The target was a peptidylprolyl isomerase from Protostomia.

Target sequence: MGVEVETICAGDGSTFPKTGQTVSVHYTGTLTNGTKFDSSRDRGKPFKFRIGKGEVIKGWDVGVAQMSVGQRAKLTCSPDFAYGSRGHPGVIPPNATLIFDVELLGLE

Starting nanobody (VHH), numbered sequentially along the chain: QVQLQESGGGLVQPGGSLRLSCAASGTYDIYGIMGWYRQAPGKERELVASINSYGRAYYAESVEGRFTISRDNVKNTLYLQMNSLKPEDTAMYYCRDLMRLSWGQGTQVTVSS

Predicted complex (target, then binder):
């Protein structure tokens, strides 16, 4: 249970997000059956959030904090680190494990 | 911080209409999966309507055909048009990005005669 971080492409190995920093990512989110539910790459605009502040699902706060700038990783988020038993009707089923292909583009 | 601000609530008679607005400020946007939620007294928050990145909308059964979610990317604003309002629609209404978990103050909608 939690988040697994599997490196796709290495980052710089030294510049890691600190709690409260604004991070900039590209992501593609899929269900375990491969269905894409969202992607910042399709919009062509990076997604920004303050890390470690509960602004995003726990899997991202924990998982992205383990990434260095430039890293691309697969984050596999258990339901309790994502949207839990409620999900998001029409998009995320109840008790769904979510897979995110995340690239950490930069910090502010 | 990212802020979403709901407005447009009020007191209306059954059968009436209201248009809620949700304005995003700062460098963040509302182009992802967005939703309108509501919470009646003593109840849990529930999703009322959502719109995905491609403009496809989902509605809770209780509001389908009466509510319309929409988005204005130039104004960075999400809307909920609420028609044929019923007393059961009385609640505090909130907007939220699916990918962002913080809640605003909400806007109160009260439907009573």
């Amino acid at each position: 249970m939690g988040v697994e971080v599997e490196t796709i492409c290495a980052g710089d190995g030294s510049t890691f997000p600190k709690t409260g920093q604004t991070v900039s990512v590209h992501y593609t989110g899929t269900l375990t059956n491969g269905t894409k539910f969202d992607s910042s790459r399709d919009r062509g605009k990076p997604f920004k959030f303050r890390i470690g502040k509960g602004e995003v699902i726990k899997g991202w706060d924990v998982g992205v904090a383990q990434m260095s700038v430039g890293q691309r990783a697969k984050l596999t988020c258990s339901p309790d680190f994502a949207y839990g038993s409620r999900g998001h009707p029409g998009v995320i089923p109840p008790n769904a494990t979510l897979i995110f292909d995340v690239e950490l583009l930069g910090l502010e | 911080q990212v802020q979403l601000q709901e407005s447009g609530g009020g007191l209306v008679q059954p059968g009436g209409s209201l248009r809620l607005s949700c304005a995003a400020s700062g460098t963040y946007d509302i182009y992802g999966i967005m939703g309108w939620y509501r919470q009646a007294p003593g109840k849990e928050r529930e999703l009322v309507a959502s719109i995905n990145s491609y403009g496809r909308a989902y509605y809770a059964e209780s509001v389908e055909g009466r509510f319309t979610i929409s988005r204005d990317n130039v104004k960075n604003t999400l809307y909920l048009q609420m028609n044929s309002l019923k007393p059961e629609d009385t609640a505090m209404y909130y907007c939220r990005d699916l990918m962002r978990l913080s809640w605003g103050q909400g806007t109160q909608v009260t439907v009573s005669s």

All structures and binding outcomes described here were computed predictions, not measurements.

The first candidate carried S50R in CDR2, where the serine had only grazed target His88 and Pro89. Its predicted grip on the target loosened, and the starting design remained the running best. Arg50 hydrogen-bonded to target His88 and the Pro89 backbone and reached Val91, but binder Tyr37 and Leu47 lost interactions with that histidine, and binder Ile33 with that valine. The long side chain probably crowded out useful neighbors.

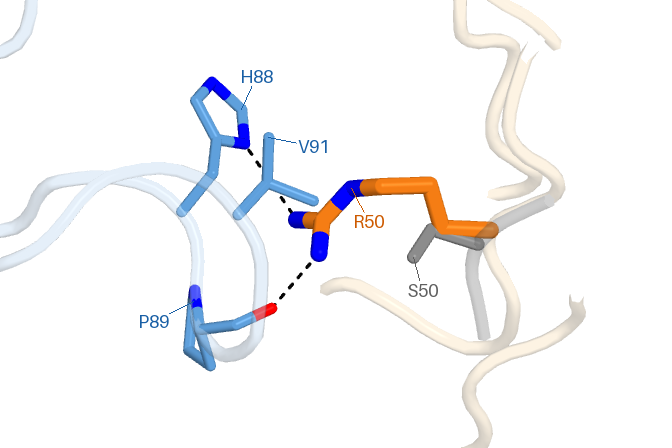
S50R with target His88, Pro89 and Val91, showing the old side chain in gray, the new one in orange and target residues in blue. Dashes in these pictures mark polar contacts in a single prediction; the description keeps to bonds found in a majority of the models.

The swap L98F replaced a CDR3 leucine that lay against target Tyr83 and His88 and hydrogen-bonded to Tyr83 through its backbone. The modeled complex suggested essentially unchanged binding, and leucine was retained. Phe98 preserved those interactions and also reached target Phe37, Val91 and Ile92. The site apparently had room for a ring, although the added nonpolar contact brought no clear benefit.

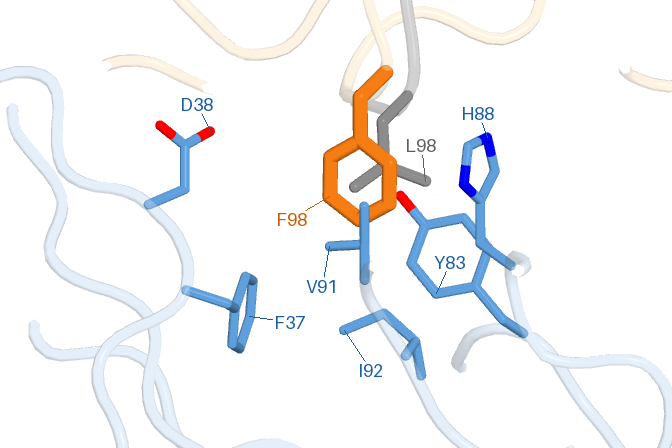
L98F with target Phe37, Tyr83, His88, Val91 and Ile92.

Y28E/R100H changed a CDR1 tyrosine with no persistent target contact and a CDR3 arginine that rested on target Phe47 and hydrogen-bonded to the Lys48 backbone. The pair was predicted to be favorable and became the running best. Glu28 lay against target Lys48, while His100 kept the Phe47 contact without the backbone bond. An acid near lysine, or a compact ring beside phenylalanine, could have helped, but neither swap was tested alone.

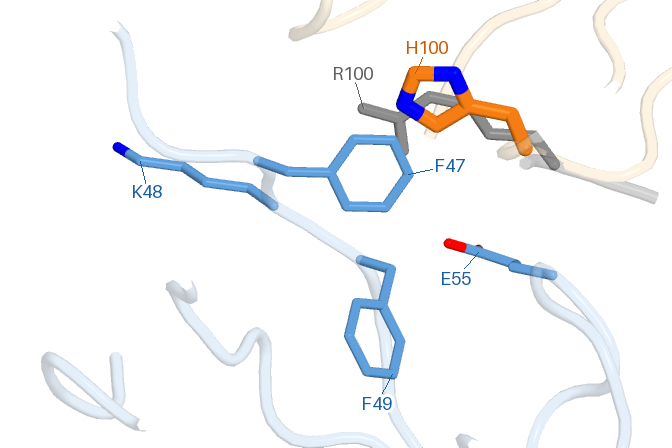
R100H with target Phe47, Lys48, Phe49 and Glu55.

H100K then replaced the new histidine beside target Phe47. The computed grip loosened, so His100 stayed. Lys100 touched target Phe47 and Phe49 and restored the bond to the Lys48 backbone, but binder Glu28 lost its contact with that lysine. A flexible cation may have been poorly suited to a site so close to a positive target residue.

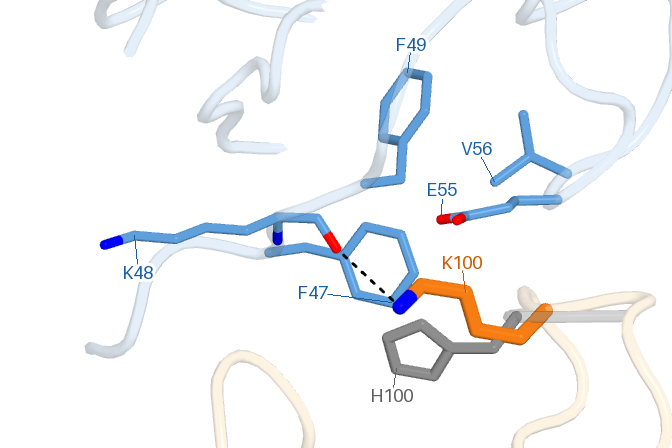
H100K with target Phe47, Lys48, Phe49, Glu55 and Val56.

I33T altered a CDR1 isoleucine that sat against target Asp38 and Val91. The model indicated weaker binding than for the running best, and the swap was dropped. Thr33 still met target Val91 but no longer Asp38, suggesting that the smaller, more polar side chain filled the space between them less well.

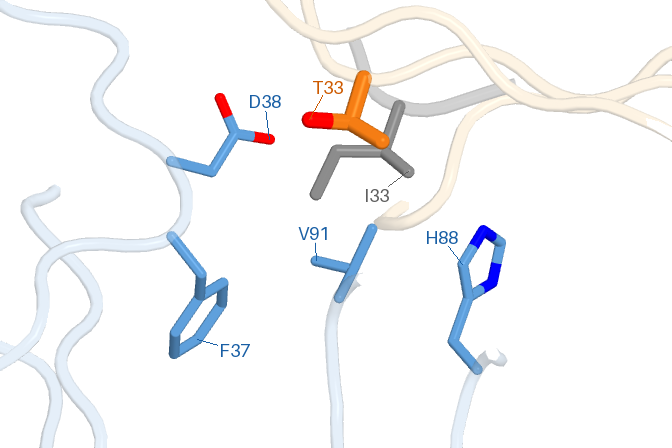
I33T with target Phe37, Asp38, His88 and Val91.

Y31D exchanged a CDR1 tyrosine that leaned on target Arg43 and Lys45. The prediction was favorable, and the swap joined Y28E/R100H in the running best. Asp31 stayed against target Arg43 and formed salt bridges with both basic residues. A small carboxylate plausibly complemented this positive patch better than a bulky neutral ring.

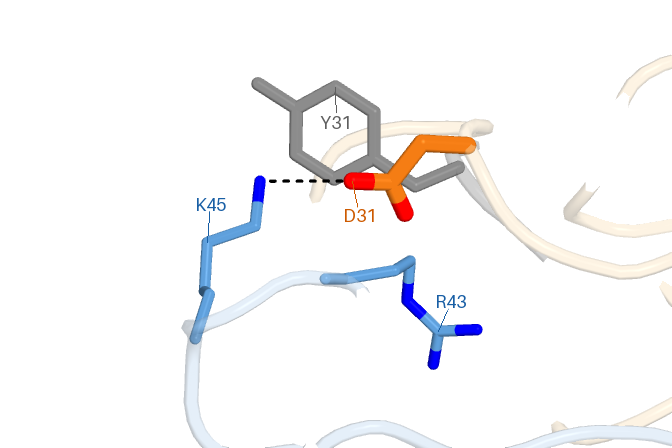
Y31D with target Arg43 and Lys45.

L101V shortened a CDR3 leucine that contacted target Glu55, Val56, Ile57 and Tyr83 and shared a backbone-to-backbone hydrogen bond with Glu55. The predicted grip neither tightened nor loosened appreciably, and Leu101 was kept. Valine gave up that bond and target Tyr83 but still covered Glu55 through Ile57. A new bond from binder Arg96 to the backbone of target Gly87 may have offset the losses.

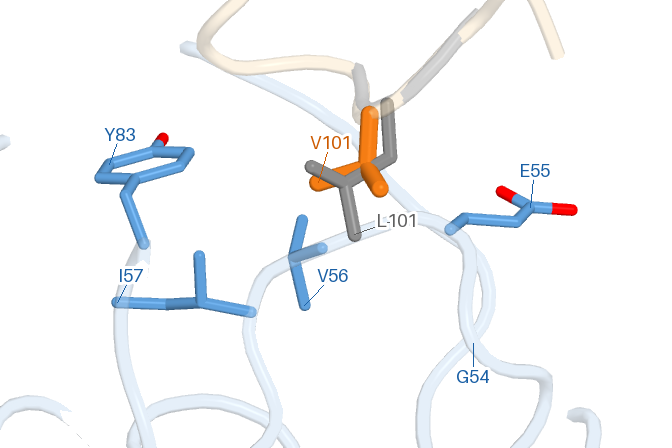
L101V with target Gly54, Glu55, Val56, Ile57 and Tyr83.

The next candidate combined E28F/H100K, at positions where the glutamate now only brushed target Lys48 and the histidine rested on target Phe47. Modeled binding was much weaker, and both swaps were discarded. Phe28 found no lasting partner, Lys100 again reached target Phe47, Phe49 and the Lys48 backbone, and binder Asp31 lost its salt bridge to target Lys45. Removing an acid while adding a base probably suited this positive surface poorly.

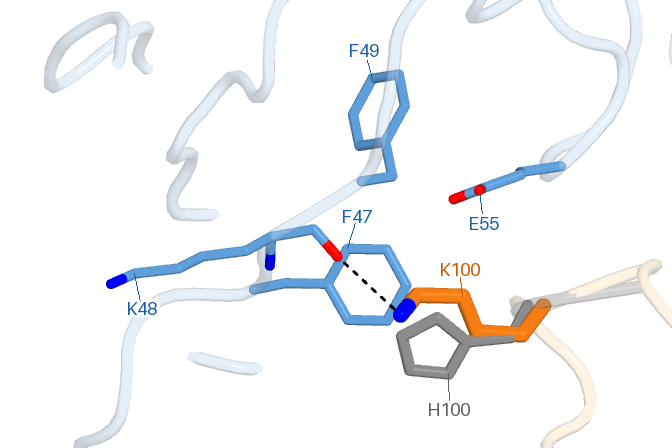
H100K, from E28F/H100K, with target Phe47, Lys48, Phe49 and Glu55.

S53G removed a CDR2 side chain that hydrogen-bonded to target Asp38 and Arg43. The predicted effect was about neutral, and serine remained. Gly53 made no consistent target contact. The serine's bonds may have added little net stability, as is common when polar groups can bond to water instead.

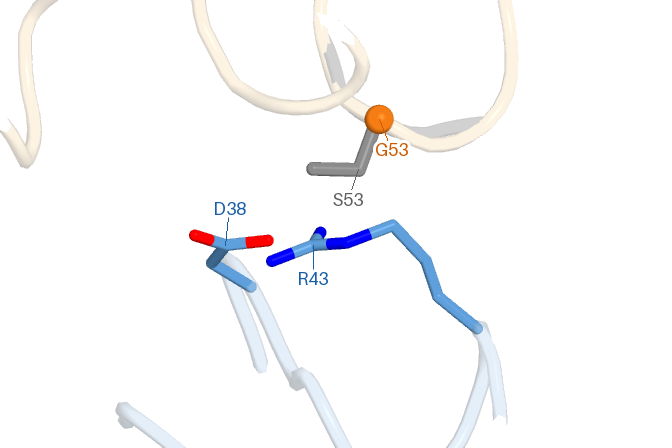
S53G with target Asp38 and Arg43.

D31P replaced the CDR1 aspartate that formed salt bridges with target Arg43 and Lys45. The expected grip was about the same, and Asp31 was retained. Pro31 only skimmed target Arg43, but binder Glu28 gained a salt bridge to target Lys48, and binder Asp29 traded target Lys45 for Phe47 and the Lys48 backbone. These neighbors may have compensated, or part of the earlier gain at this position may have come from removing tyrosine.

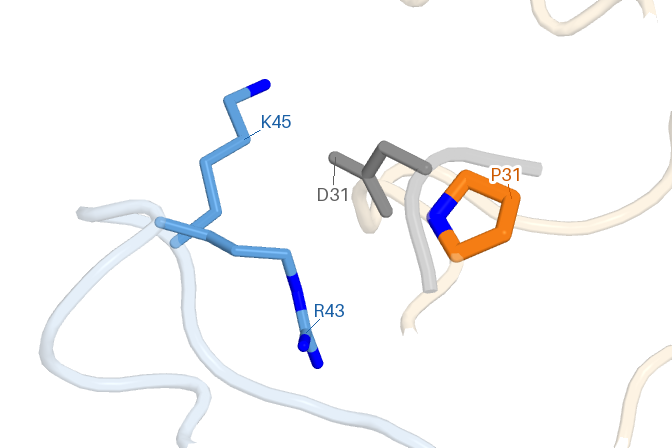
D31P with target Arg43 and Lys45.

I33K returned to the CDR1 isoleucine between target Asp38 and Val91. The modeled complex pointed to far weaker binding, leaving the running best unchanged. Lys33 touched target Val91 but formed no salt bridge with Asp38, which also lost its hydrogen bond to binder Ser53. Despite the nearby acid, the lysine's charge was probably left unpaired in partly nonpolar surroundings.

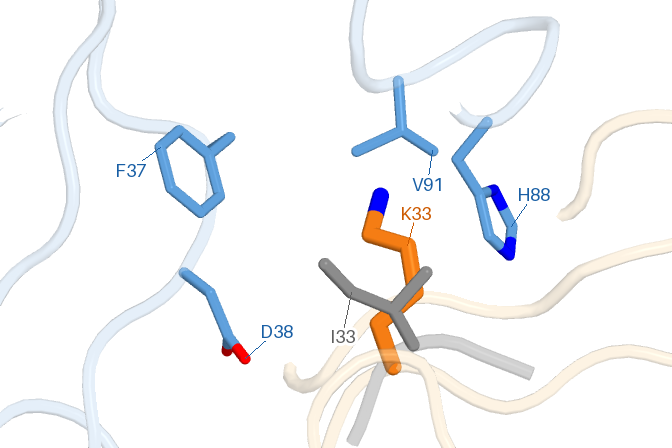
I33K with target Phe37, Asp38, His88 and Val91.

Y58D/L98Q changed a CDR2 tyrosine lying over target Pro89 and Gly90 and the CDR3 leucine against target Tyr83 and His88. The combination was predicted to be strongly unfavorable and was not kept. Asp58 retained only target Gly90, whereas Gln98 preserved the leucine's contacts and added a hydrogen bond to target His88. Polar replacements likely matched this largely nonpolar loop poorly, although their separate effects were unresolved.

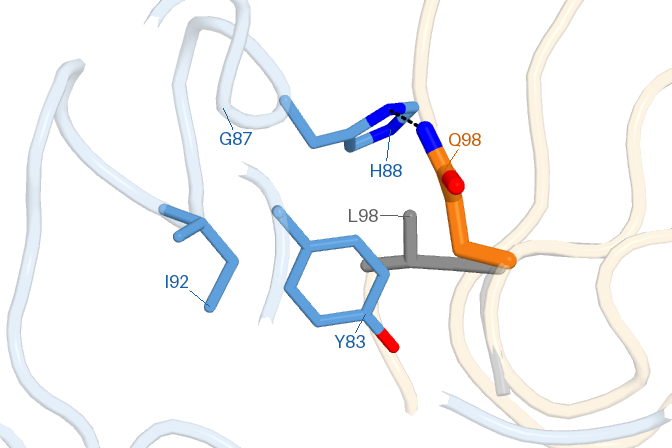
L98Q with target Tyr83, Gly87, His88 and Ile92.

D29M replaced a CDR1 aspartate that formed a salt bridge with target Lys45. The computed grip hardly changed, and aspartate stayed. Met29 made only glancing contact with that lysine. The bridge appeared dispensable, perhaps because binder Asp31 already paired with the same residue.

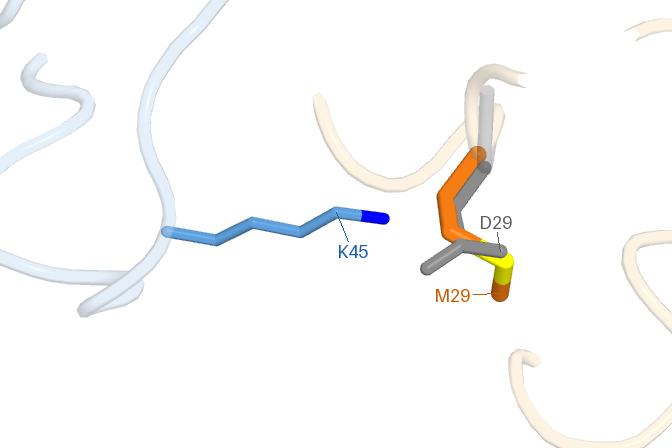
D29M with target Lys45.

H100K was tried alone again, now in the design carrying Asp31, where the histidine still met target Phe47. The model suggested looser binding, and His100 was kept. Lysine held the target Phe47 contact and bonded to the Lys48 backbone, while binder Gln1 lost touch with target Glu55. The repeated result supported the inference that this hydrogen bond did not repay the cost of a flexible cation here.

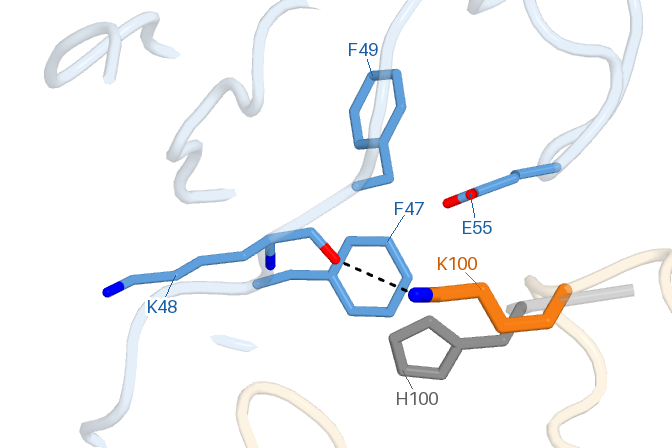
H100K with target Phe47, Lys48, Phe49 and Glu55.

I33Y/R96K altered the CDR1 isoleucine against target Asp38 and Val91 and a CDR3 arginine in light contact with target Tyr83, Gly87 and His88. The prediction was markedly unfavorable, and neither swap was carried forward. Tyr33 kept target Val91 and bonded to the Pro89 backbone but lost Asp38, while Lys96 only grazed target His88. The ring may have fitted poorly, though either swap could have contributed.

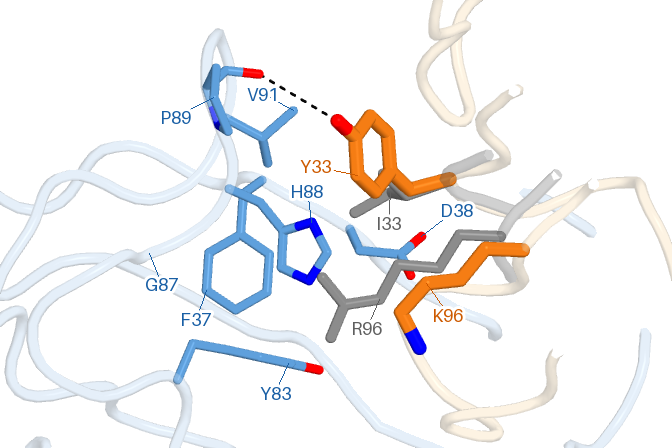
I33Y/R96K with target Phe37, Asp38, Tyr83, Gly87, His88, Pro89 and Val91.

Y54E replaced a CDR2 tyrosine that touched and hydrogen-bonded to target Asp42. The predicted grip tightened, and this candidate became the running best. Glu54 remained against target Asp42, placing like charges together, so its own contacts did not explain the gain. A shift in seating may have done so: the backbone of binder Ile33 gained a hydrogen bond to target Asp38, and binder Ser50 gained one to target His88. Other interactions lapsed, including the backbone bond between binder Leu101 and target Glu55.

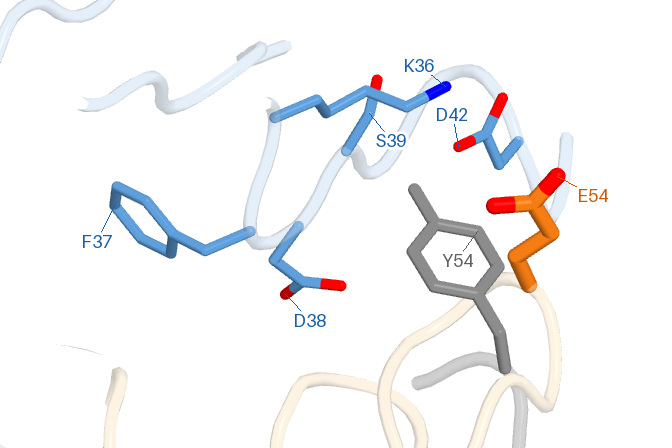
Y54E with target Lys36, Phe37, Asp38, Ser39 and Asp42.

The best design overall carried Y28E/Y31D/Y54E/R100H. It was predicted to bind far better than the starting nanobody, with a confidently modeled interface.

Final sequence: QVQLQESGGGLVQPGGSLRLSCAASGTEDIDGIMGWYRQAPGKERELVASINSEGRAYYAESVEGRFTISRDNVKNTLYLQMNSLKPEDTAMYYCRDLMHLSWGQGTQVTVSS

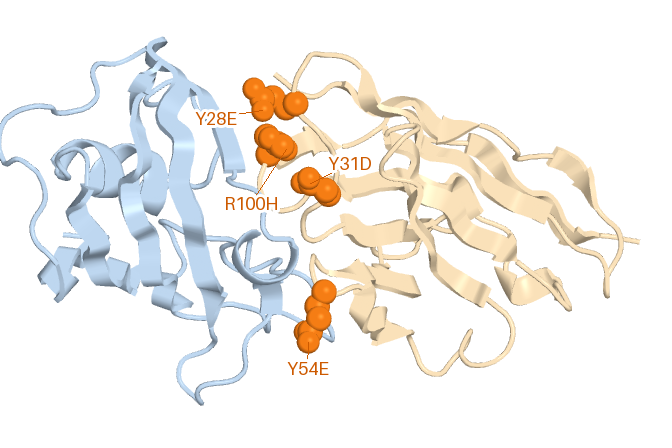
The final complex, with the target in pale blue, the binder in pale orange and the Y28E/Y31D/Y54E/R100H side chains as orange spheres.

Taken together, the predictions favored a nonpolar center flanked by an acidic CDR1. In the center, binder Leu98 met target Tyr83 and His88, binder Met99 (never varied) met target Tyr27, Phe47 and Trp60, and binder Leu101 covered target Glu55 through Ile57. Phenylalanine at binder position 98 and valine at 101 were tolerated without benefit. Binder Tyr37, Leu47, a small Ser50 and an aromatic Tyr58 held the target loop from His88 to Val91. Isoleucine was preferred at binder position 33, where every replacement lost contact with target Asp38, and histidine was preferred over lysine at 100.

Binder Glu28, Asp29 and Asp31 faced target Lys48, Lys45 and Arg43, although the acids at 29 and 31 were individually replaceable. Glutamate was favored over tyrosine at binder position 54 for less evident reasons. The predictions argued against long cations at binder positions 33, 50 and 100, and against making 58 and 98 polar together. They also gave little reason to pursue a new hydrogen bond at the expense of the surrounding fit.